Side-chain replacements in a minibinder against Acetobacter YjgF

A lone tryptophan marked the binding site on the translation initiation inhibitor YjgF from Acetobacter. It lay on a methionine-rich strand, beside a helical surface lined with phenylalanines. An 89-residue minibinder against this site was varied one replacement at a time, and each variant was compared with the parent sequence, meaning the best design up to that point. All structures and outcomes described here were predicted by modelling, and none was checked by experiment.

Target sequence: MKDKTLTRNARSAASRPHVVQTMGGFVLEGLYAPQFRGMELADQCRAAFEEAVPLLEAHDLTLRDVSRIVCHIADADEFPASFPVFRQFFSTTSPGMTMMWLKNAPSSVPKIMIDLIINVPQDEELEAGAGF

Starting binder sequence: SIADMVFFDILLVYYPRFLEVIDESEEFSEEEKQIIKDIAKELVSKIKPFKAGEEEYEVNLSIKNVLLFFRGYDLLVKILKEEEEAANN

This is the structural model for those sequences.
Amino acid sequence: MKDKTLTRNARSAASRPHVVQTMGGFVLEGLYAPQFRGMELADQCRAAFEEAVPLLEAHDLTLRDVSRIVCHIADADEFPASFPVFRQFFSTTSPGMTMMWLKNAPSSVPKIMIDLIINVPQDEELEAGAGF
Amino acid sequence: SIADMVFFDILLVYYPRFLEVIDESEEFSEEEKQIIKDIAKELVSKIKPFKAGEEEYEVNLSIKNVLLFFRGYDLLVKILKEEEEAANN
């Protein structure tokens, strides 16, 4: 019924947030505000980052290890209000930011869902050479 | 109406006006103006393929520069709303 392309935020919200080891490091997937209903997007974003801290600590990671923030955004009108939250949690680092707007996102999913990507630095990485 | 437009649509429709608004502003230094305009150009270039059917895109921006960009974006939205109000009188 659902496939990954059409329901990414819905798929992520159906799973608990968790850390996955990847080829280049780690990803904390599927962050969202657990009590998101009735919350504005900025408050959902803050609650998501607050949930991230203990999940990362369980893997000896911190938010300072994040190299990229991937935002899946269901509410484009509210998204700009979230930037004070990003400043709050990332003021001392400069991670990359990927902004993805969801097509046809149902109102039953969070207004924002977040994946945190942690890349382990690699010298002359073949991935970089192959992807240019 | 400006109030009914979402972020990406404003950037696509009003990109040339955005450049003018930033250039004419006394709010930003010349360095800040260039950073805002460069980010606007990059975002517009990536939003077009997204709107045409691409599933996602990636932008690598520092959080500091994203915050600066959104100060410029807020100025654009303010001016567009003022221009809309004047045109309706």

In the starting model, binder residues Phe7, Phe8 and Phe50 gathered around that tryptophan, Trp101. On the binder's first strand, Glu56 touched target Met100 and Glu58 formed a salt bridge with target Arg68. The binder's third helix laid Ile63, Val66, Leu67 and Phe70 across the target patch formed by Pro80, Phe83, Phe86, Arg87 and Pro95.

Variant 1. The replacement p.Phe50Asp, in the binder's second helix, ranked about level with the parent sequence. Phe50 had rested against target Trp101 and Lys103 and made a backbone hydrogen bond to the latter. The aspartate variant could not be placed reliably, so it remained unclear why trading a ring for a small acid cost so little.

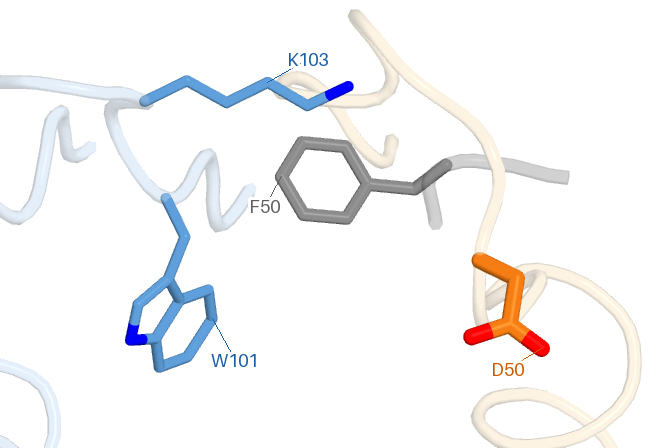
Close-up of p.Phe50Asp overlaid on the parent's pose, with the old side chain gray, the new one orange, and target Trp101 and Lys103 blue. Dashes in these pictures mark polar contacts in a single prediction; some don't hold up in repeat predictions, and the text doesn't count them.

Variant 2. With p.Tyr57His, on the first strand, the prediction hardly moved. The tyrosine had only grazed the target stretch from Thr98 to Trp101. Histidine offered a smaller, more polar ring, but the model gave no dependable picture of its contacts, and tyrosine was retained.

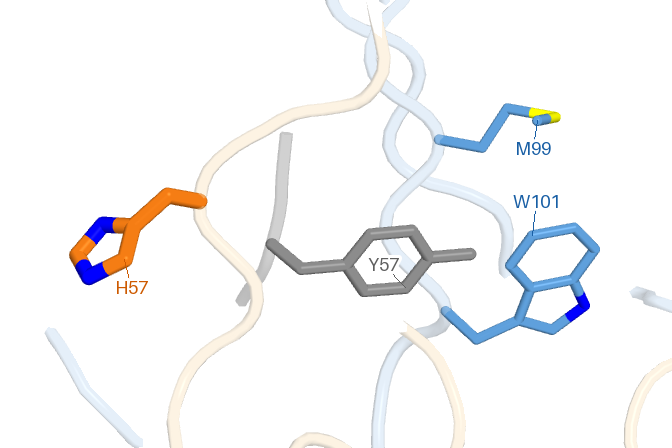
The p.Tyr57His variant superimposed on the parent's pose, beside target Met99 and Trp101.

Variant 3. Further along that strand, p.Asn60Asp came out neither ahead nor behind. Asparagine had made marginal contact with target Arg68, Gly96 and Met97. An acid could in principle pair with the arginine, but the variant's placement was too uncertain to show whether it did.

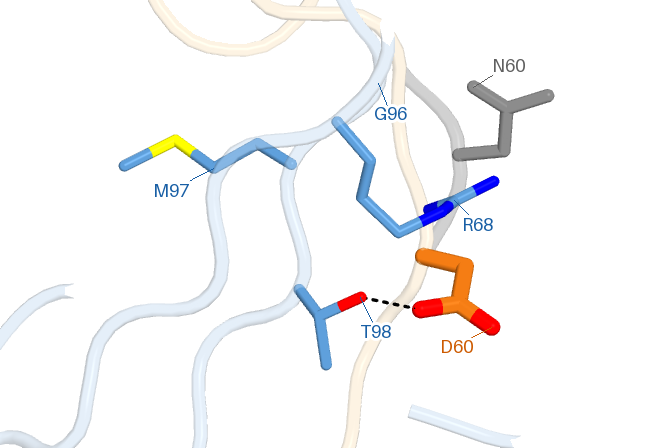
The site of p.Asn60Asp, with target Arg68, Gly96, Met97 and Thr98.

Variant 4. The first-strand replacement p.Glu56Tyr was predicted to bind about as well as the parent sequence. Glutamate had touched target Met100, whereas tyrosine also reached Trp101 and Leu102. The ring thus covered more of the hydrophobic strand without any evident benefit, and it was not kept.

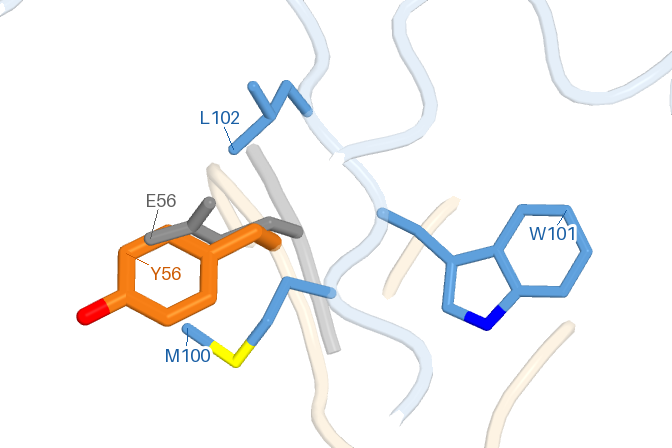
View of p.Glu56Tyr with target Met100, Trp101 and Leu102, the parent binder laid onto the new pose.

Variant 5. Introducing p.Asn60Thr left the ranking essentially unchanged. Threonine generally suits strands, but no trustworthy pose showed what became of asparagine's faint contacts with target Arg68, Gly96 and Met97. Neither replacement at this position displaced the original residue.

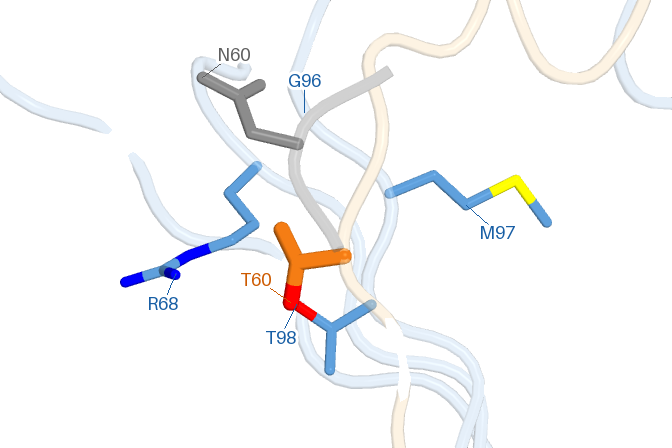
Target Arg68, Gly96, Met97 and Thr98 around the binder replacement p.Asn60Thr.

Variant 6. In the loop before the first helix, p.Val6Lys finished roughly even with the parent sequence. Valine had brushed target Ala76 and Asp77, while lysine lay against Asp77 and formed a salt bridge with it. The cost of drawing both charges away from water may have offset their attraction.

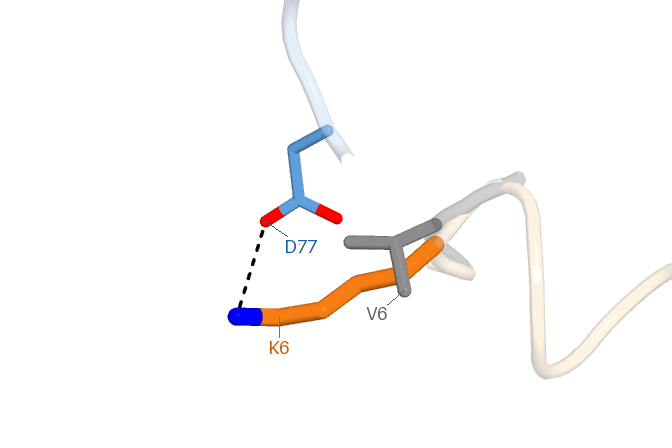
The replacement p.Val6Lys beside target Asp77, with the parent binder fitted onto the new pose.

Variant 7. For p.Leu43Ile, in the second helix, predicted binding stayed much the same. Leucine had made no consistent contact with the target, and the isoleucine variant had no reliable placement. A neutral result seemed reasonable for an exchange of similar hydrophobic residues outside the main contact surface.

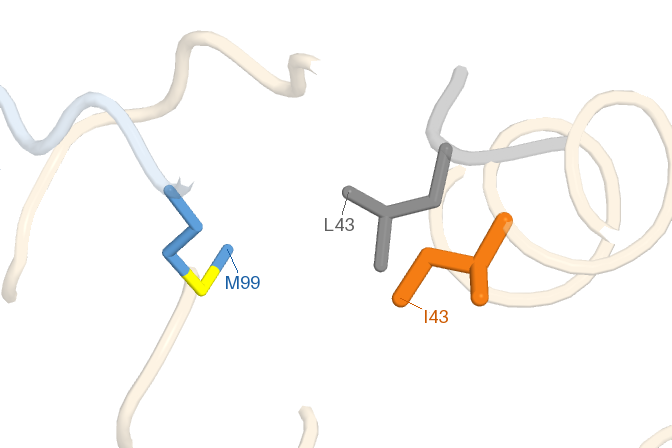
Close-up of p.Leu43Ile, with target Met99 drawn.

Variant 8. The loop replacement p.Met5Arg also ranked alongside the parent sequence. Methionine had just reached target Asp77, and arginine found no lasting partner despite its complementary charge. Elsewhere, binder Asn60 gained contact with target Thr98 and binder Ile63 with target Phe90, without lifting the variant.

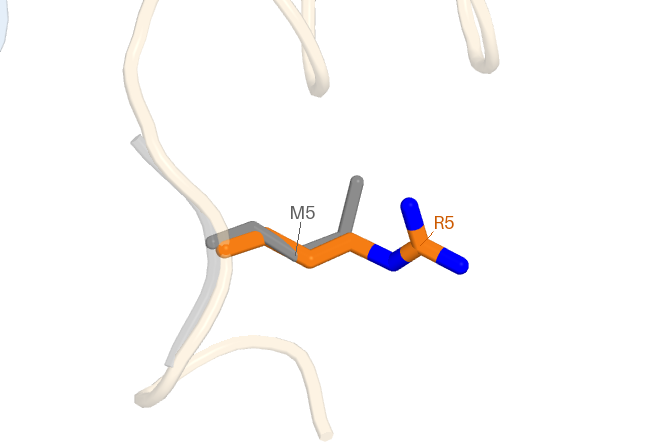
The site of p.Met5Arg, with the parent binder laid onto the new pose and no target residue near enough to draw.

Variant 9. After p.Val6Met, the prediction was about where it had been. Methionine offered a longer nonpolar chain where valine had skimmed target Ala76 and Asp77, but its contacts could not be established. Neither charge nor extra hydrophobic reach had helped at this position.

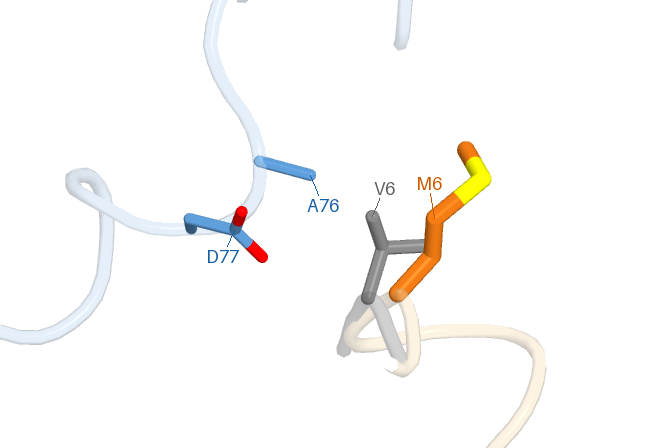
The p.Val6Met variant overlaid on the parent's pose, near target Ala76 and Asp77.

Variant 10. In the third helix, p.Phe70Lys made no appreciable difference to the ranking. Lysine touched target Pro80 and Phe83 as phenylalanine had, presumably through its hydrocarbon stem, and binder Lys64 gained a backbone hydrogen bond to target Ser94. The aromatic ring therefore appeared dispensable, although the parent sequence stayed as it was.

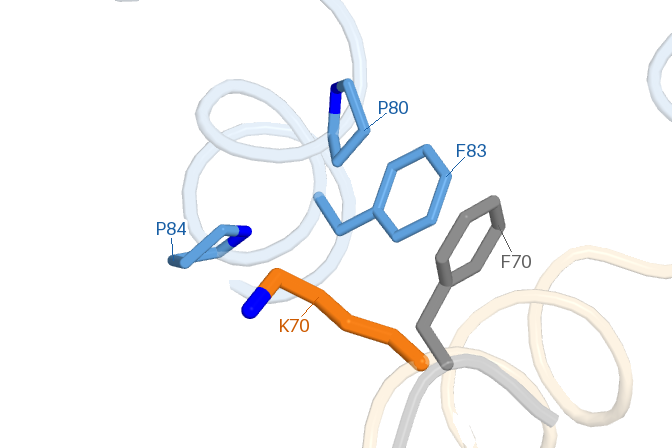
The replacement p.Phe70Lys with target Pro80, Phe83 and Pro84.

Variant 11. The replacement p.Ile63Trp, in the same helix, came out behind in the prediction and was dropped. Isoleucine had nestled against target Phe86 and Pro95. The much larger indole may not have fitted there, though the lack of a dependable pose left that explanation tentative.

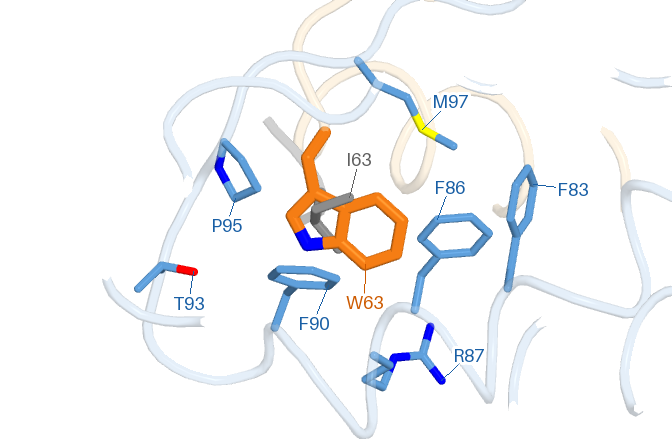
View of p.Ile63Trp among target Phe83, Phe86, Arg87, Phe90, Thr93, Pro95 and Met97.

Variant 12. With p.Phe70Ala, the design ranked far higher and became the parent sequence. Phenylalanine had met target Pro80 and Phe83, while alanine touched only Phe83, and binder Leu67 lost its own contact with that ring. In exchange, binder Glu56 reached target Trp101, binder Asn60 met target Thr98, and binder Lys64 made a backbone hydrogen bond to target Ser94. That bond had also appeared with lysine at position 70, so it was unlikely to explain the gain alone. More plausibly, both long side chains crowded this spot, and a methyl group let the binder settle more favorably.

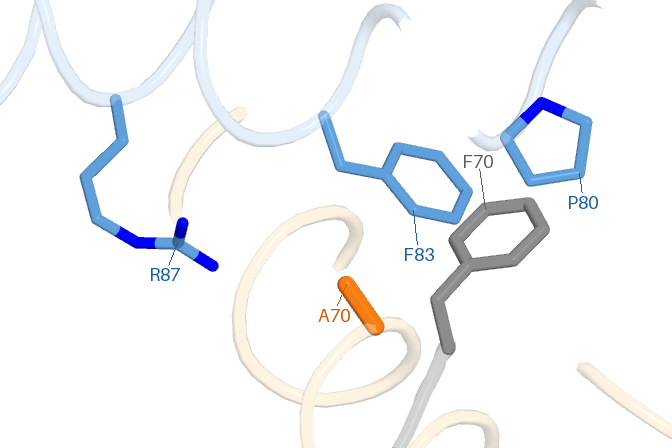
Close-up of p.Phe70Ala with target Pro80, Phe83 and Arg87.

Variant 13. Added to that parent, p.Phe8His in the first helix was predicted to bind far better and was carried forward. Histidine lay against target Ala76 and Trp101, just as phenylalanine had, while binder Glu56 shifted from target Trp101 to Met100. These contacts did not account for so large a gain. Possibly a smaller, more polar ring better suited the rim of the hydrophobic patch.

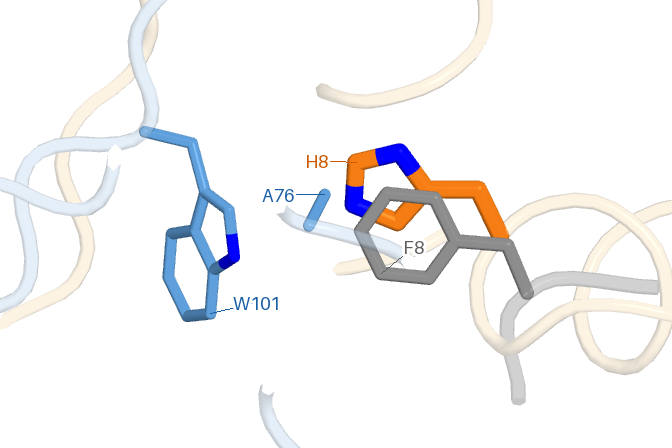
The replacement p.Phe8His beside target Ala76 and Trp101.

Variant 14. The modelled interface improved with p.Val66Phe, in the third helix, and this replacement joined the parent sequence. Valine had touched target Phe83 and Met97, and phenylalanine extended that reach to Phe79, Phe86 and Met99, apparently filling a hydrophobic hollow between the target's helix and strand. Binder Phe7 also gained contact with target Phe79, binder Leu61 met target Met97, and binder Glu55 formed a main-chain hydrogen bond with target Lys103. The gain came despite binder Glu54 losing its backbone hydrogen bond to Lys103 and binder Glu56 parting from target Met100 and Leu102.

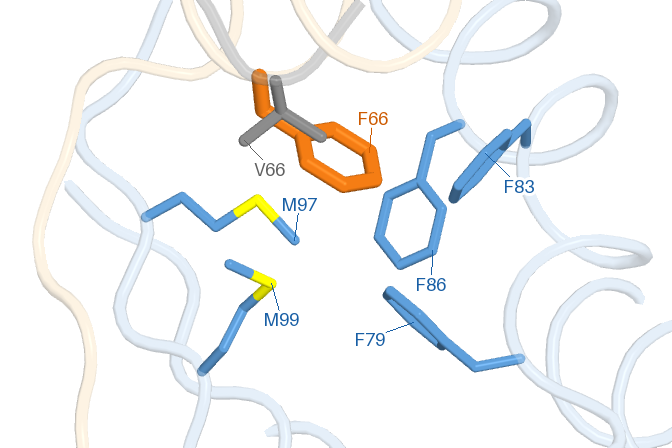
View of p.Val66Phe with target Phe79, Phe83, Phe86, Met97 and Met99.

Variant 15. Further along the third helix, p.Tyr73Leu came out far behind in the prediction, so tyrosine stayed. Its ring had spanned target Pro80 and Phe83, whereas leucine held only Phe83, and binder Phe7 lost contact with target Phe79. Aromatic rings often stack well against proline, and a branched aliphatic chain probably could not supply the same flat surface.

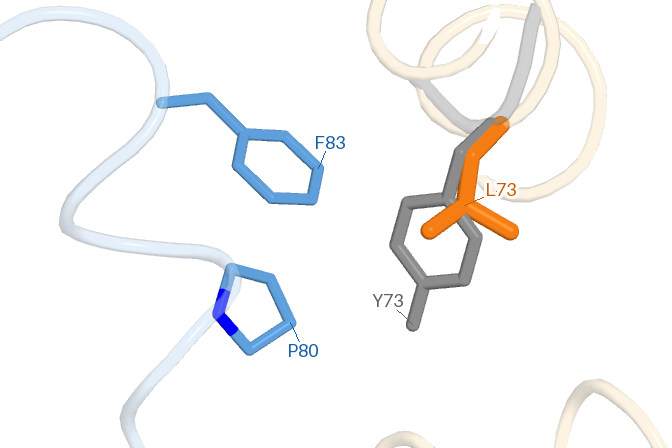
Target Pro80 and Phe83 next to the binder replacement p.Tyr73Leu.

Variant 16. On the first strand, p.Tyr57Val ranked lower and was set aside. In this parent, tyrosine leaned on target Trp101 and shared a main-chain hydrogen bond with it, and valine preserved both interactions. The losses lay nearby: binder Glu55 gave up its main-chain bond with target Lys103, and binder Glu58 and Asn60 no longer rested on target Met100 and Thr98, respectively. A ring here may have helped seat the whole strand, consistent with the neutral result for histidine, although that came from an earlier parent.

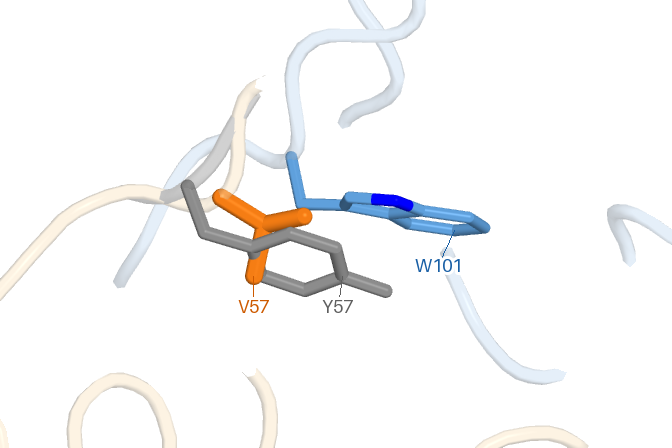
Close-up of p.Tyr57Val with target Trp101.

The best design overall was variant 14, which carried p.Phe8His + p.Val66Phe + p.Phe70Ala. It ranked far higher than the starting design, and its interface was predicted with confidence.

Final binder sequence: SIADMVFHDILLVYYPRFLEVIDESEEFSEEEKQIIKDIAKELVSKIKPFKAGEEEYEVNLSIKNFLLFARGYDLLVKILKEEEEAANN

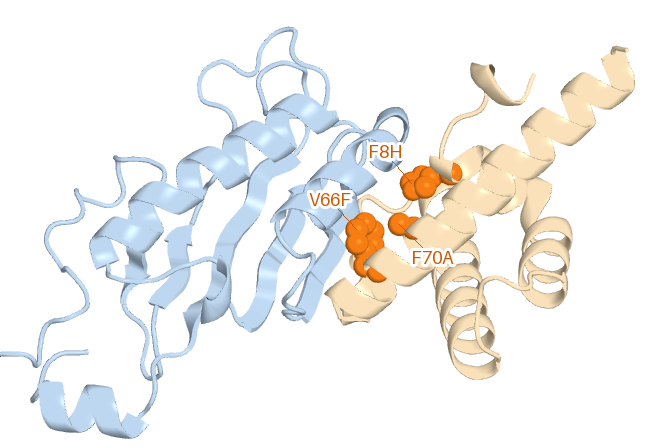
The whole final complex, with the target pale blue, the binder pale orange, and side chains that differ from the start shown as orange spheres.

Taken together, the predictions favored a binder that paired a strand with the target's strand and covered the neighboring hydrophobic surface with a helix. Binder Glu55, Tyr57, Val59 and Leu61 made main-chain hydrogen bonds with target Lys103, Trp101, Met99 and Met97, respectively. Binder Phe7, His8, Phe50 and Tyr57 surrounded target Trp101 with rings. Histidine was preferred to phenylalanine at position 8 and tyrosine to valine at 57, while position 50 had tolerated aspartate in the starting design.

Along the binder's third helix, the preferred size depended on position. The models favored isoleucine over tryptophan at 63 near target Pro95, phenylalanine at 66 among the target's phenylalanines and methionines, a small alanine at 70 against target Phe83, and tyrosine at 73 across target Pro80 and Phe83. Charges introduced at binder positions 5, 6 and 60 brought no predicted advantage, even when a salt bridge formed. The predictions argued for avoiding excess bulk at positions 63 and 70, and against giving up the aromatic rings at 57, 66 and 73.